# Designing a Minibinder Against an Acyl Carrier Protein

The target is an acyl carrier protein from Actinomycetes, a member of the family that shuttles growing acyl chains between enzymes.

Target sequence: MPVESRDTVVKEVTRYIQDELLNGDRSAGLTTGTPLLGWGILNSIDTARLVGFIRERFGVRVPPGHIVEKHFKNIECIADLVVALSEAGARTEPARGET

Starting binder, 71 residues: SNEELREAREIVKEAVENNPELKKLPPELYKFFKDGVEMLEKDPNSVSLEDLREFFELLQDVLEYYKKKAQ

Backbone model:
Amino acid sequence: MPVESRDTVVKEVTRYIQDELLNGDRSAGLTTGTPLLGWGILNSIDTARLVGFIRERFGVRVPPGHIVEKHFKNIECIADLVVALSEAGARTEPARGET
Amino acid sequence: SNEELREAREIVKEAVENNPELKKLPPELYKFFKDGVEMLEKDPNSVSLEDLREFFELLQDVLEYYKKKAQ
């Protein structure tokens, strides 16, 4: 099963943040390098939602230490983390609910 | 249900506001979680049970992380 490309992860995480967490508000000028937590763009509820999205979309469970370290600084760091976790061979459990 | 949602909101609020371990976090993390509770209080209908569950798990995991790091 192919690991999602870094570019795909960047694109989809960016879209989720813009559309679902910021409600389409582009006034913040979000870029892939924009600090997310350090500048208060995402609150802690939004951050929890994002972790859930990553698990559901990419099959990756984000360890809590990575959330508080530099990995959740911006979209690029998040994408690097997702790709690295996917390549380490750990994906969402093969038997999800009905499967 | 509305009752489960109200109970979950109270649990999360108490975990942030009445937990002395939270005040031991770096100030930016303390503010991070406190701001989440303030958002919940201002717009509670925008936050689902699943959102609260994820938030509570994040809070507990961060607290455990800093407990281990402090040792």
């Amino acid at each position: 099963m192919p690991v999602e490309s870094r570019d795909t992860v960047v694109k989809e995480v960016t879209r989720y943040i813009q559309d679902e967490l910021l409600n389409g508000d582009r006034s913040a000028g979000l870029t892939t390098g924009t600090p997310l937590l350090g500048w208060g763009i995402l609150n802690s509820i939004d951050t929890a939602r994002l972790v859930g999205f990553i698990r559901e979309r990419f099959g990756v469970r984000v360890p809590p230490g990575h959330i508080v370290e530099k990995h959740f600084k911006n979209i690029e760091c998040i994408a690097d983390l997702v790709v690295a976790l996917s390549e380490a061979g750990a994906r969402t459990e093969p038997a999800r609910g009905e499967t | 249900s509305n009752e489960e949602l109200r109970e979950a909101r109270e649990i999360v609020k108490e975990a942030v506001e009445n937990n002395p371990e939270l005040k031991k976090l770096p100030p930016e993390l303390y503010k991070f979680f406190k701001d989440g509770v303030e958002m919940l209080e201002k717009d509670p209908n925008s936050v689902s049970l699943e959102d609260l569950r994820e938030f509570f798990e994040l809070l507990q995991d961060v607290l455990e992380y800093y407990k281990k790091k402090a040792q």

The target's site includes a helical stretch bearing Ser44, Ile45, Thr47, Ala48 and Arg49, together with Leu37, Asn43 and a patch running from Pro64 to Glu69. Charged residues such as Arg55, Glu56 and Arg61 lie nearby. The binder meets this surface mainly with its second and third helices.

All structures and binding outcomes here are computed, not measured. Each trial makes one swap in the template, meaning the best design so far, and is compared with it.

## 1. L58Q

The model predicts impaired binding for L58Q. Binder Leu58, in the third helix, rests against target Ala48 and Ile67. Glutamine reaches the same residues, while binder Tyr65 loses touch with target Gly65. A polar amide is probably a poor match for these nonpolar partners, which offer it no side-chain hydrogen bonds. The starting design remains the template.

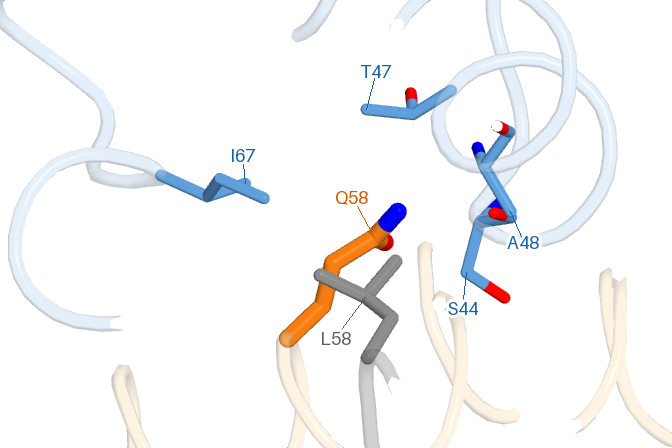
L58Q near target Ser44, Thr47, Ala48 and Ile67, with the old side chain in gray, the new one in orange and target residues in blue. Here and below, any dashes link polar atoms that lie close in one sampled model; the description keeps to bonds found in a majority of the models.

## 2. F32G

F32G is likely a setback. Binder Phe32, in the second helix, lies against target Leu37, Asn43, Ser44 and Thr47. Glycine preserves backbone hydrogen bonding to Ser44 but gives up all of that packing. New contacts from binder Glu28 to target Leu37 and from binder Leu58 to target Ser44 apparently cannot replace the ring, and glycine may also loosen the helix. Phe32 stays.

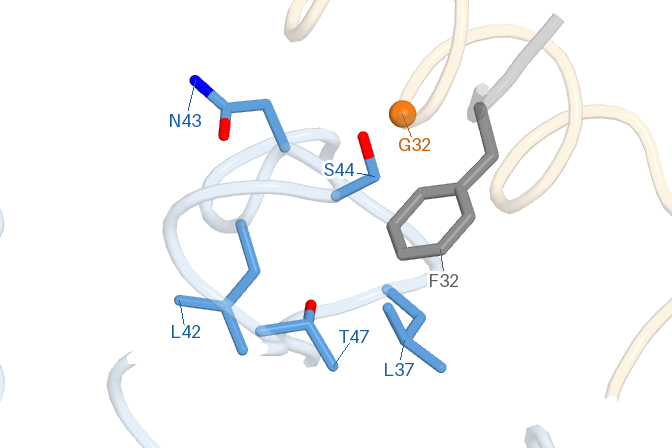
F32G beside target Leu37, Leu42, Asn43, Ser44 and Thr47.

## 3. E54L

Adding E54L to the binder should make binding tighter. Binder Glu54, in the third helix, touches target Ala48 and forms a salt bridge with target Arg55. Leucine keeps the Ala48 contact and loses the bridge. An exposed salt bridge can be worth little, since both charges are already well solvated, and a carboxylate may be an awkward neighbor for alanine. E54L enters the template.

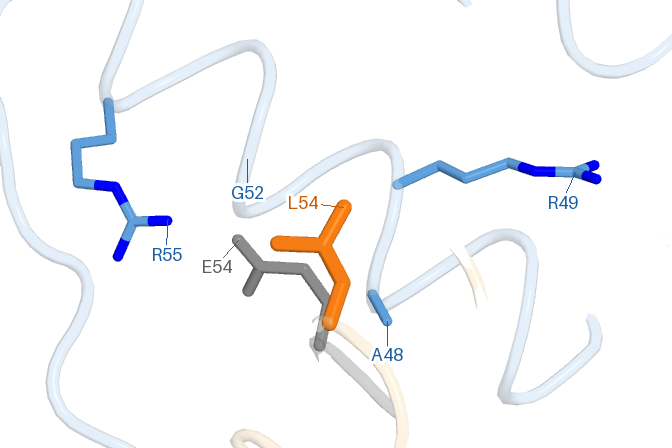
E54L with target Ala48, Arg49, Gly52 and Arg55.

## 4. P20R

The model suggests that P20R has little effect on recognition of the target. Binder position 20 is in the first helix, where neither proline nor arginine makes a lasting target contact. Elsewhere, binder Leu40 settles against target Ile45, and the backbone hydrogen bond between binder Ser46 and target Arg49 disappears. Small contacts can evidently come and go without changing the outcome. The swap is not kept.

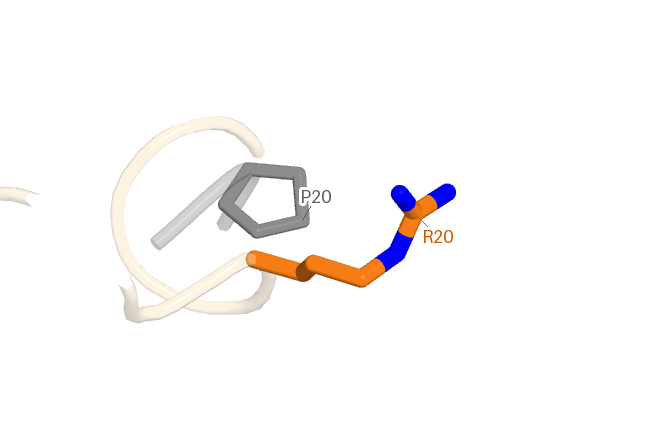
P20R, with no target residue close enough to be drawn.

## 5. F33V

With F33V, predicted affinity stays at about the template's level. Binder Phe33, in the second helix, only grazes target Ser44, and valine does likewise. Binder Leu40 gains contact with target Ile45 and binder Phe55 with target Ala48, while the Ser46 hydrogen bond to target Arg49 is lost. A smaller hydrophobic residue seems sufficient here, but it brings no advantage, so Phe33 remains.

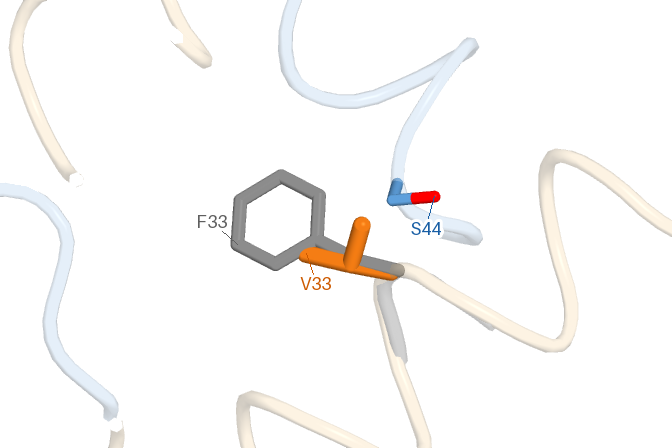
F33V next to target Ser44.

## 6. L40V

For L40V, computed affinity shows no real departure from the template. Binder Leu40, in the second helix, just brushes target Ile45, and valine makes fuller contact. However, binder Val47 loses its own contact with Ile45, binder Val62 moves from target Pro64 to Val68, and binder Tyr65 also reaches Val68. This looks like packing redistributed with no net gain. The template is unchanged.

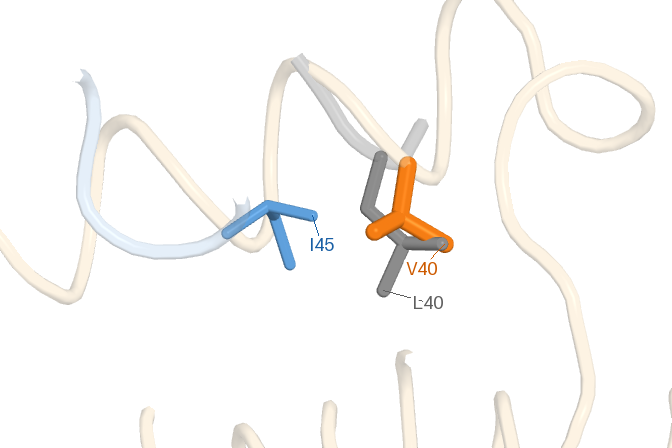
L40V next to target Ile45.

## 7. Y66F

The model returns essentially unaltered binding for Y66F. Binder Tyr66, in the third helix, has no persistent target partner. Phenylalanine, which lacks the hydroxyl, meets target Val68, as does binder Tyr65. Binder Glu57 also forms a salt bridge with target Arg55, while binder Val62 leaves target Pro64. These additions at the margin appear to count for little, and the swap is set aside.

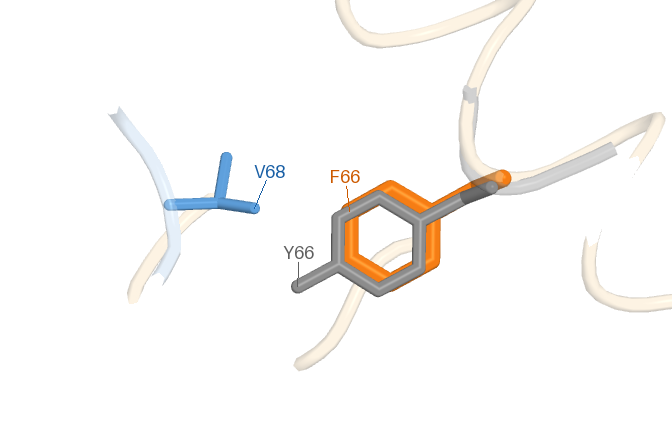
Y66F next to target Val68.

## 8. D51N

D51N is likely a large improvement. Binder Asp51, in the third helix, lies against target Arg49 and forms a salt bridge with it. Asparagine, similar in shape but neutral, keeps the packing without the bridge. Binder Leu40 gains contact with target Ile45, the Ser46 hydrogen bond to target Arg49 goes, and binder Glu28 approaches the like-charged target Glu69.

The contacts do not explain so large a gain. One possibility is that a neutral amide costs less to shield from water than a carboxylate. The template now carries D51N/E54L.

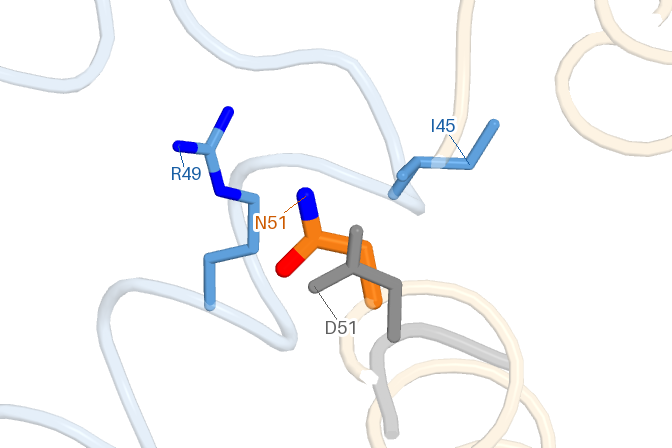
D51N with target Ile45 and Arg49.

## 9. F55L

Introducing F55L should make binding much weaker. Binder Phe55, in the third helix, sits against target Ser44 and Ile45. Leucine retains both partners and adds target Ala48, and binder Glu28 moves away from target Glu69. None of this accounts for the decline. The broad, flat ring may fill the space better or brace the binder's own helices. Phe55 is retained.

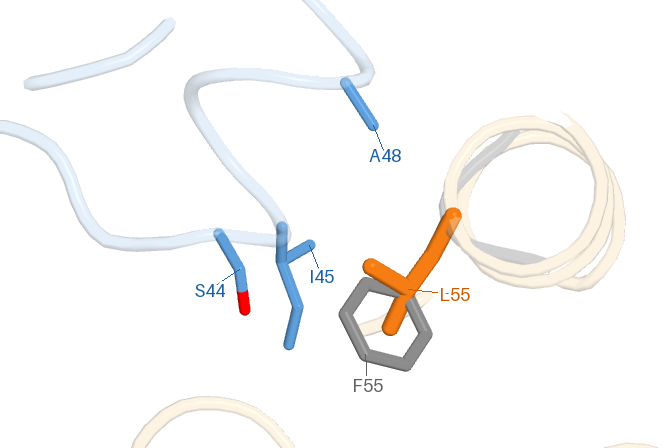
F55L with target Ser44, Ile45 and Ala48.

## 10. L29W

The model suggests that L29W hinders recognition of the target. Binder Leu29, in the second helix, makes only glancing contact with target Ile67. Tryptophan presses more fully against it, and binder Gly36 gains a backbone hydrogen bond to target Ser44. Yet binder Phe32 loses target Leu37 and Asn43. The bulky indole may improve its own contact at the expense of a more valuable neighbor. The swap is dropped.

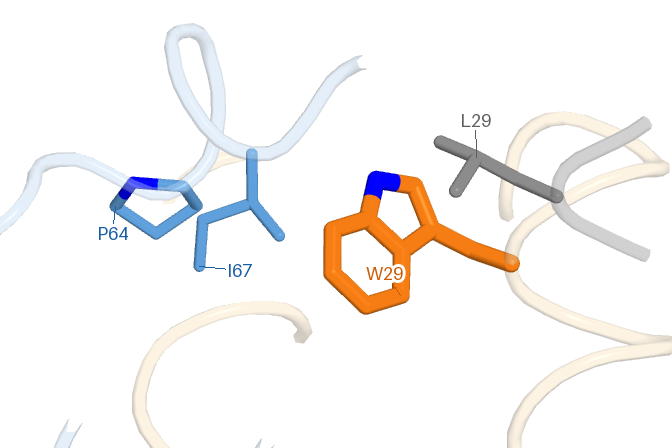
L29W with target Pro64 and Ile67.

## 11. F33S

Under F33S, predicted affinity falls far below the template's. Binder Phe33 rests on target Ser44 in this template, whereas serine makes no stable target contact. Binder Phe32 also loses target Leu37 and Asn43, and binder Leu40 loses target Ile45, although binder Glu28 reaches target Val68. Since valine is tolerated in the earlier template, position 33 probably needs some hydrophobic bulk to keep its neighbors in place. Phe33 stays.

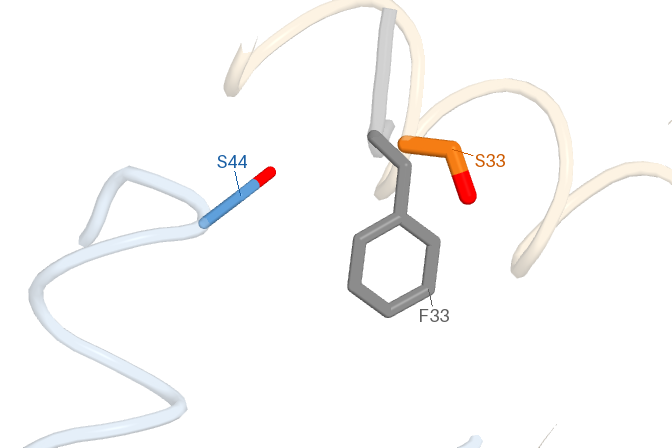
F33S next to target Ser44.

## 12. L29G

For L29G, computed affinity shows a steep decline from the template. Glycine removes binder Leu29's light contact with target Ile67, while binder Tyr66 gains one with target Val68. So small a loss hardly explains the result, and leucine may also support the binder's fold. With both tryptophan and glycine faring worse, a medium-sized side chain seems to fit best. The template keeps Leu29.

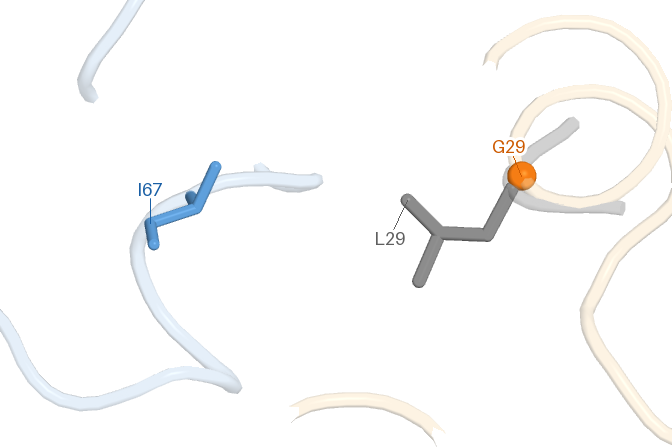
L29G next to target Ile67.

## 13. D61Y

The model predicts severely impaired binding for D61Y. In this template, binder Asp61 in the third helix touches target Pro64 and forms a salt bridge with target Arg61. Tyrosine keeps only the proline contact. Unlike the bridges at binder positions 51 and 54, this one may be useful, though the ring's bulk could also be responsible. Asp61 is kept.

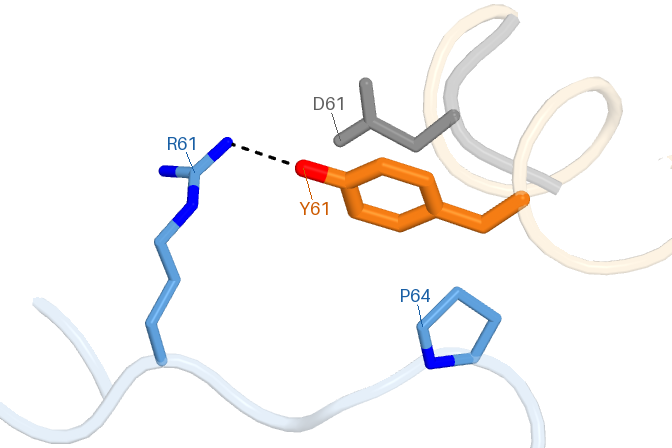
D61Y with target Arg61 and Pro64.

## 14. L58I

L58I is likely a major setback. Binder Leu58 now contacts target Thr47, Ala48 and Ile67. Isoleucine loses Thr47, and the binder shifts on the target. Binder Leu40 leaves target Ile45 and binder Asp61 loses its bridge to target Arg61, while new contacts include binder Met39 against target Asp46.

Isoleucine is as hydrophobic as leucine but branches closer to the backbone. Taken with L58Q, this suggests that the position needs leucine's shape as well as its nonpolar character. Leu58 remains.

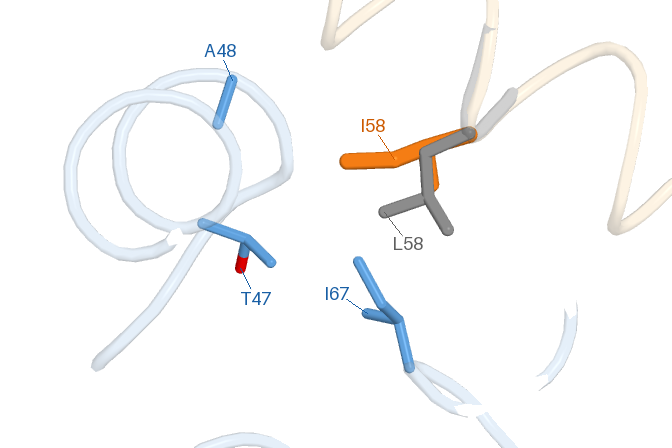
L58I with target Thr47, Ala48 and Ile67, the old binder laid onto the new pose.

## 15. L54K

Adding L54K should tighten binding. Binder Leu54 touches target Ala48, and lysine does the same, presumably through its hydrocarbon stem. No new salt bridge appears, so the contacts leave the gain unexplained.

Binder position 54 improves from negative to neutral and again from neutral to positive, which suggests a broader electrostatic effect. Lysine might, for example, soften the repulsion between binder Glu50 and target Glu56. L54K joins the template.

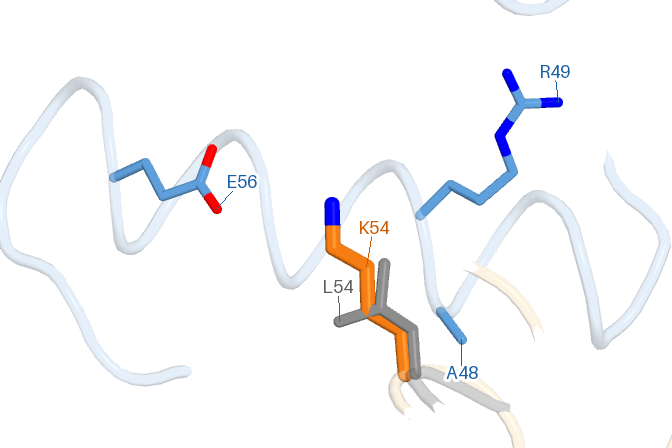
L54K with target Ala48, Arg49 and Glu56.

## 16. E10K

The model suggests that E10K leaves recognition of the target about the same. Binder position 10 is in the first helix, and neither glutamate nor lysine holds a target contact there. Making the binder more positive is apparently not enough when the charge lies away from the site. The swap is not carried forward.

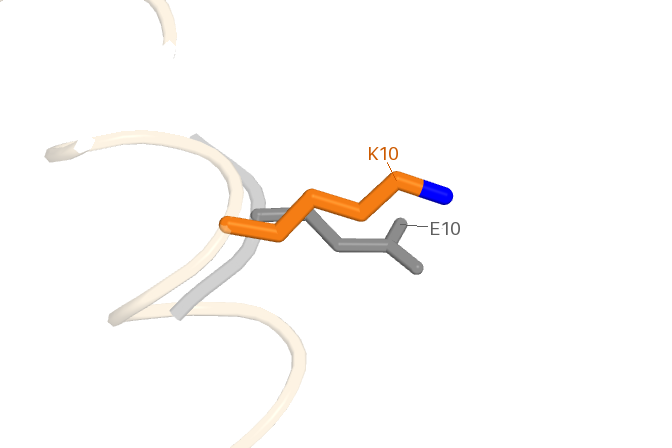
E10K, with no target residue near enough to be drawn.

## What this target wants from a binder

The best design is D51N/E54K relative to the start. It has a confidently modelled interface and is predicted to bind far better than the starting binder.

Final sequence: SNEELREAREIVKEAVENNPELKKLPPELYKFFKDGVEMLEKDPNSVSLENLRKFFELLQDVLEYYKKKAQ

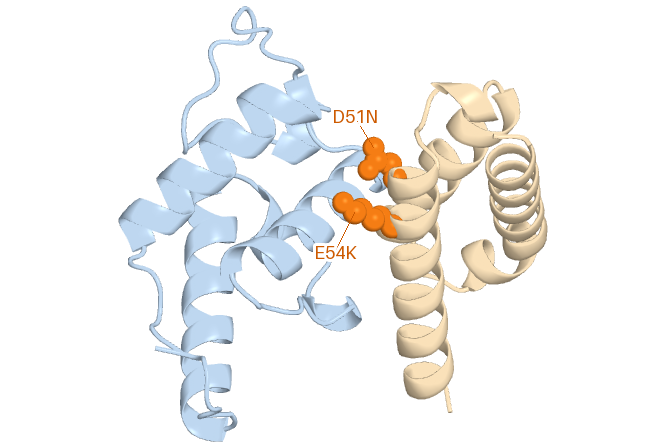
The final complex, with the target in pale blue, the binder in pale orange and the side chains that differ from the start as orange spheres.

The predictions favor a closely fitted hydrophobic center. In the binder, this means aromatic Phe32 against target Leu37, Asn43, Ser44 and Thr47, aromatic Phe55 against target Ser44 and Ile45, and Leu58 against target Thr47, Ala48 and Ile67. Supporting these, the binder does best with leucine at position 29 and a hydrophobic side chain at 33. Binder Met39, Leu40 and Val47 cover target Ile45, while binder Val62 and Tyr65 meet target Pro64.

Among the polar positions, the predictions favor neutral asparagine at binder 51 beside target Arg49, lysine at binder 54 beside target Ala48, and aspartate over tyrosine at binder 61. They disfavor acidic residues at binder 51 and 54, even though these form salt bridges. They also disfavor glycine at 29 or 32, tryptophan at 29, serine at 33, leucine at 55, and glutamine or isoleucine at 58. The swaps tried at binder positions 10, 20, 40 and 66 make little predicted difference, so an extra contact is no guarantee of a better design.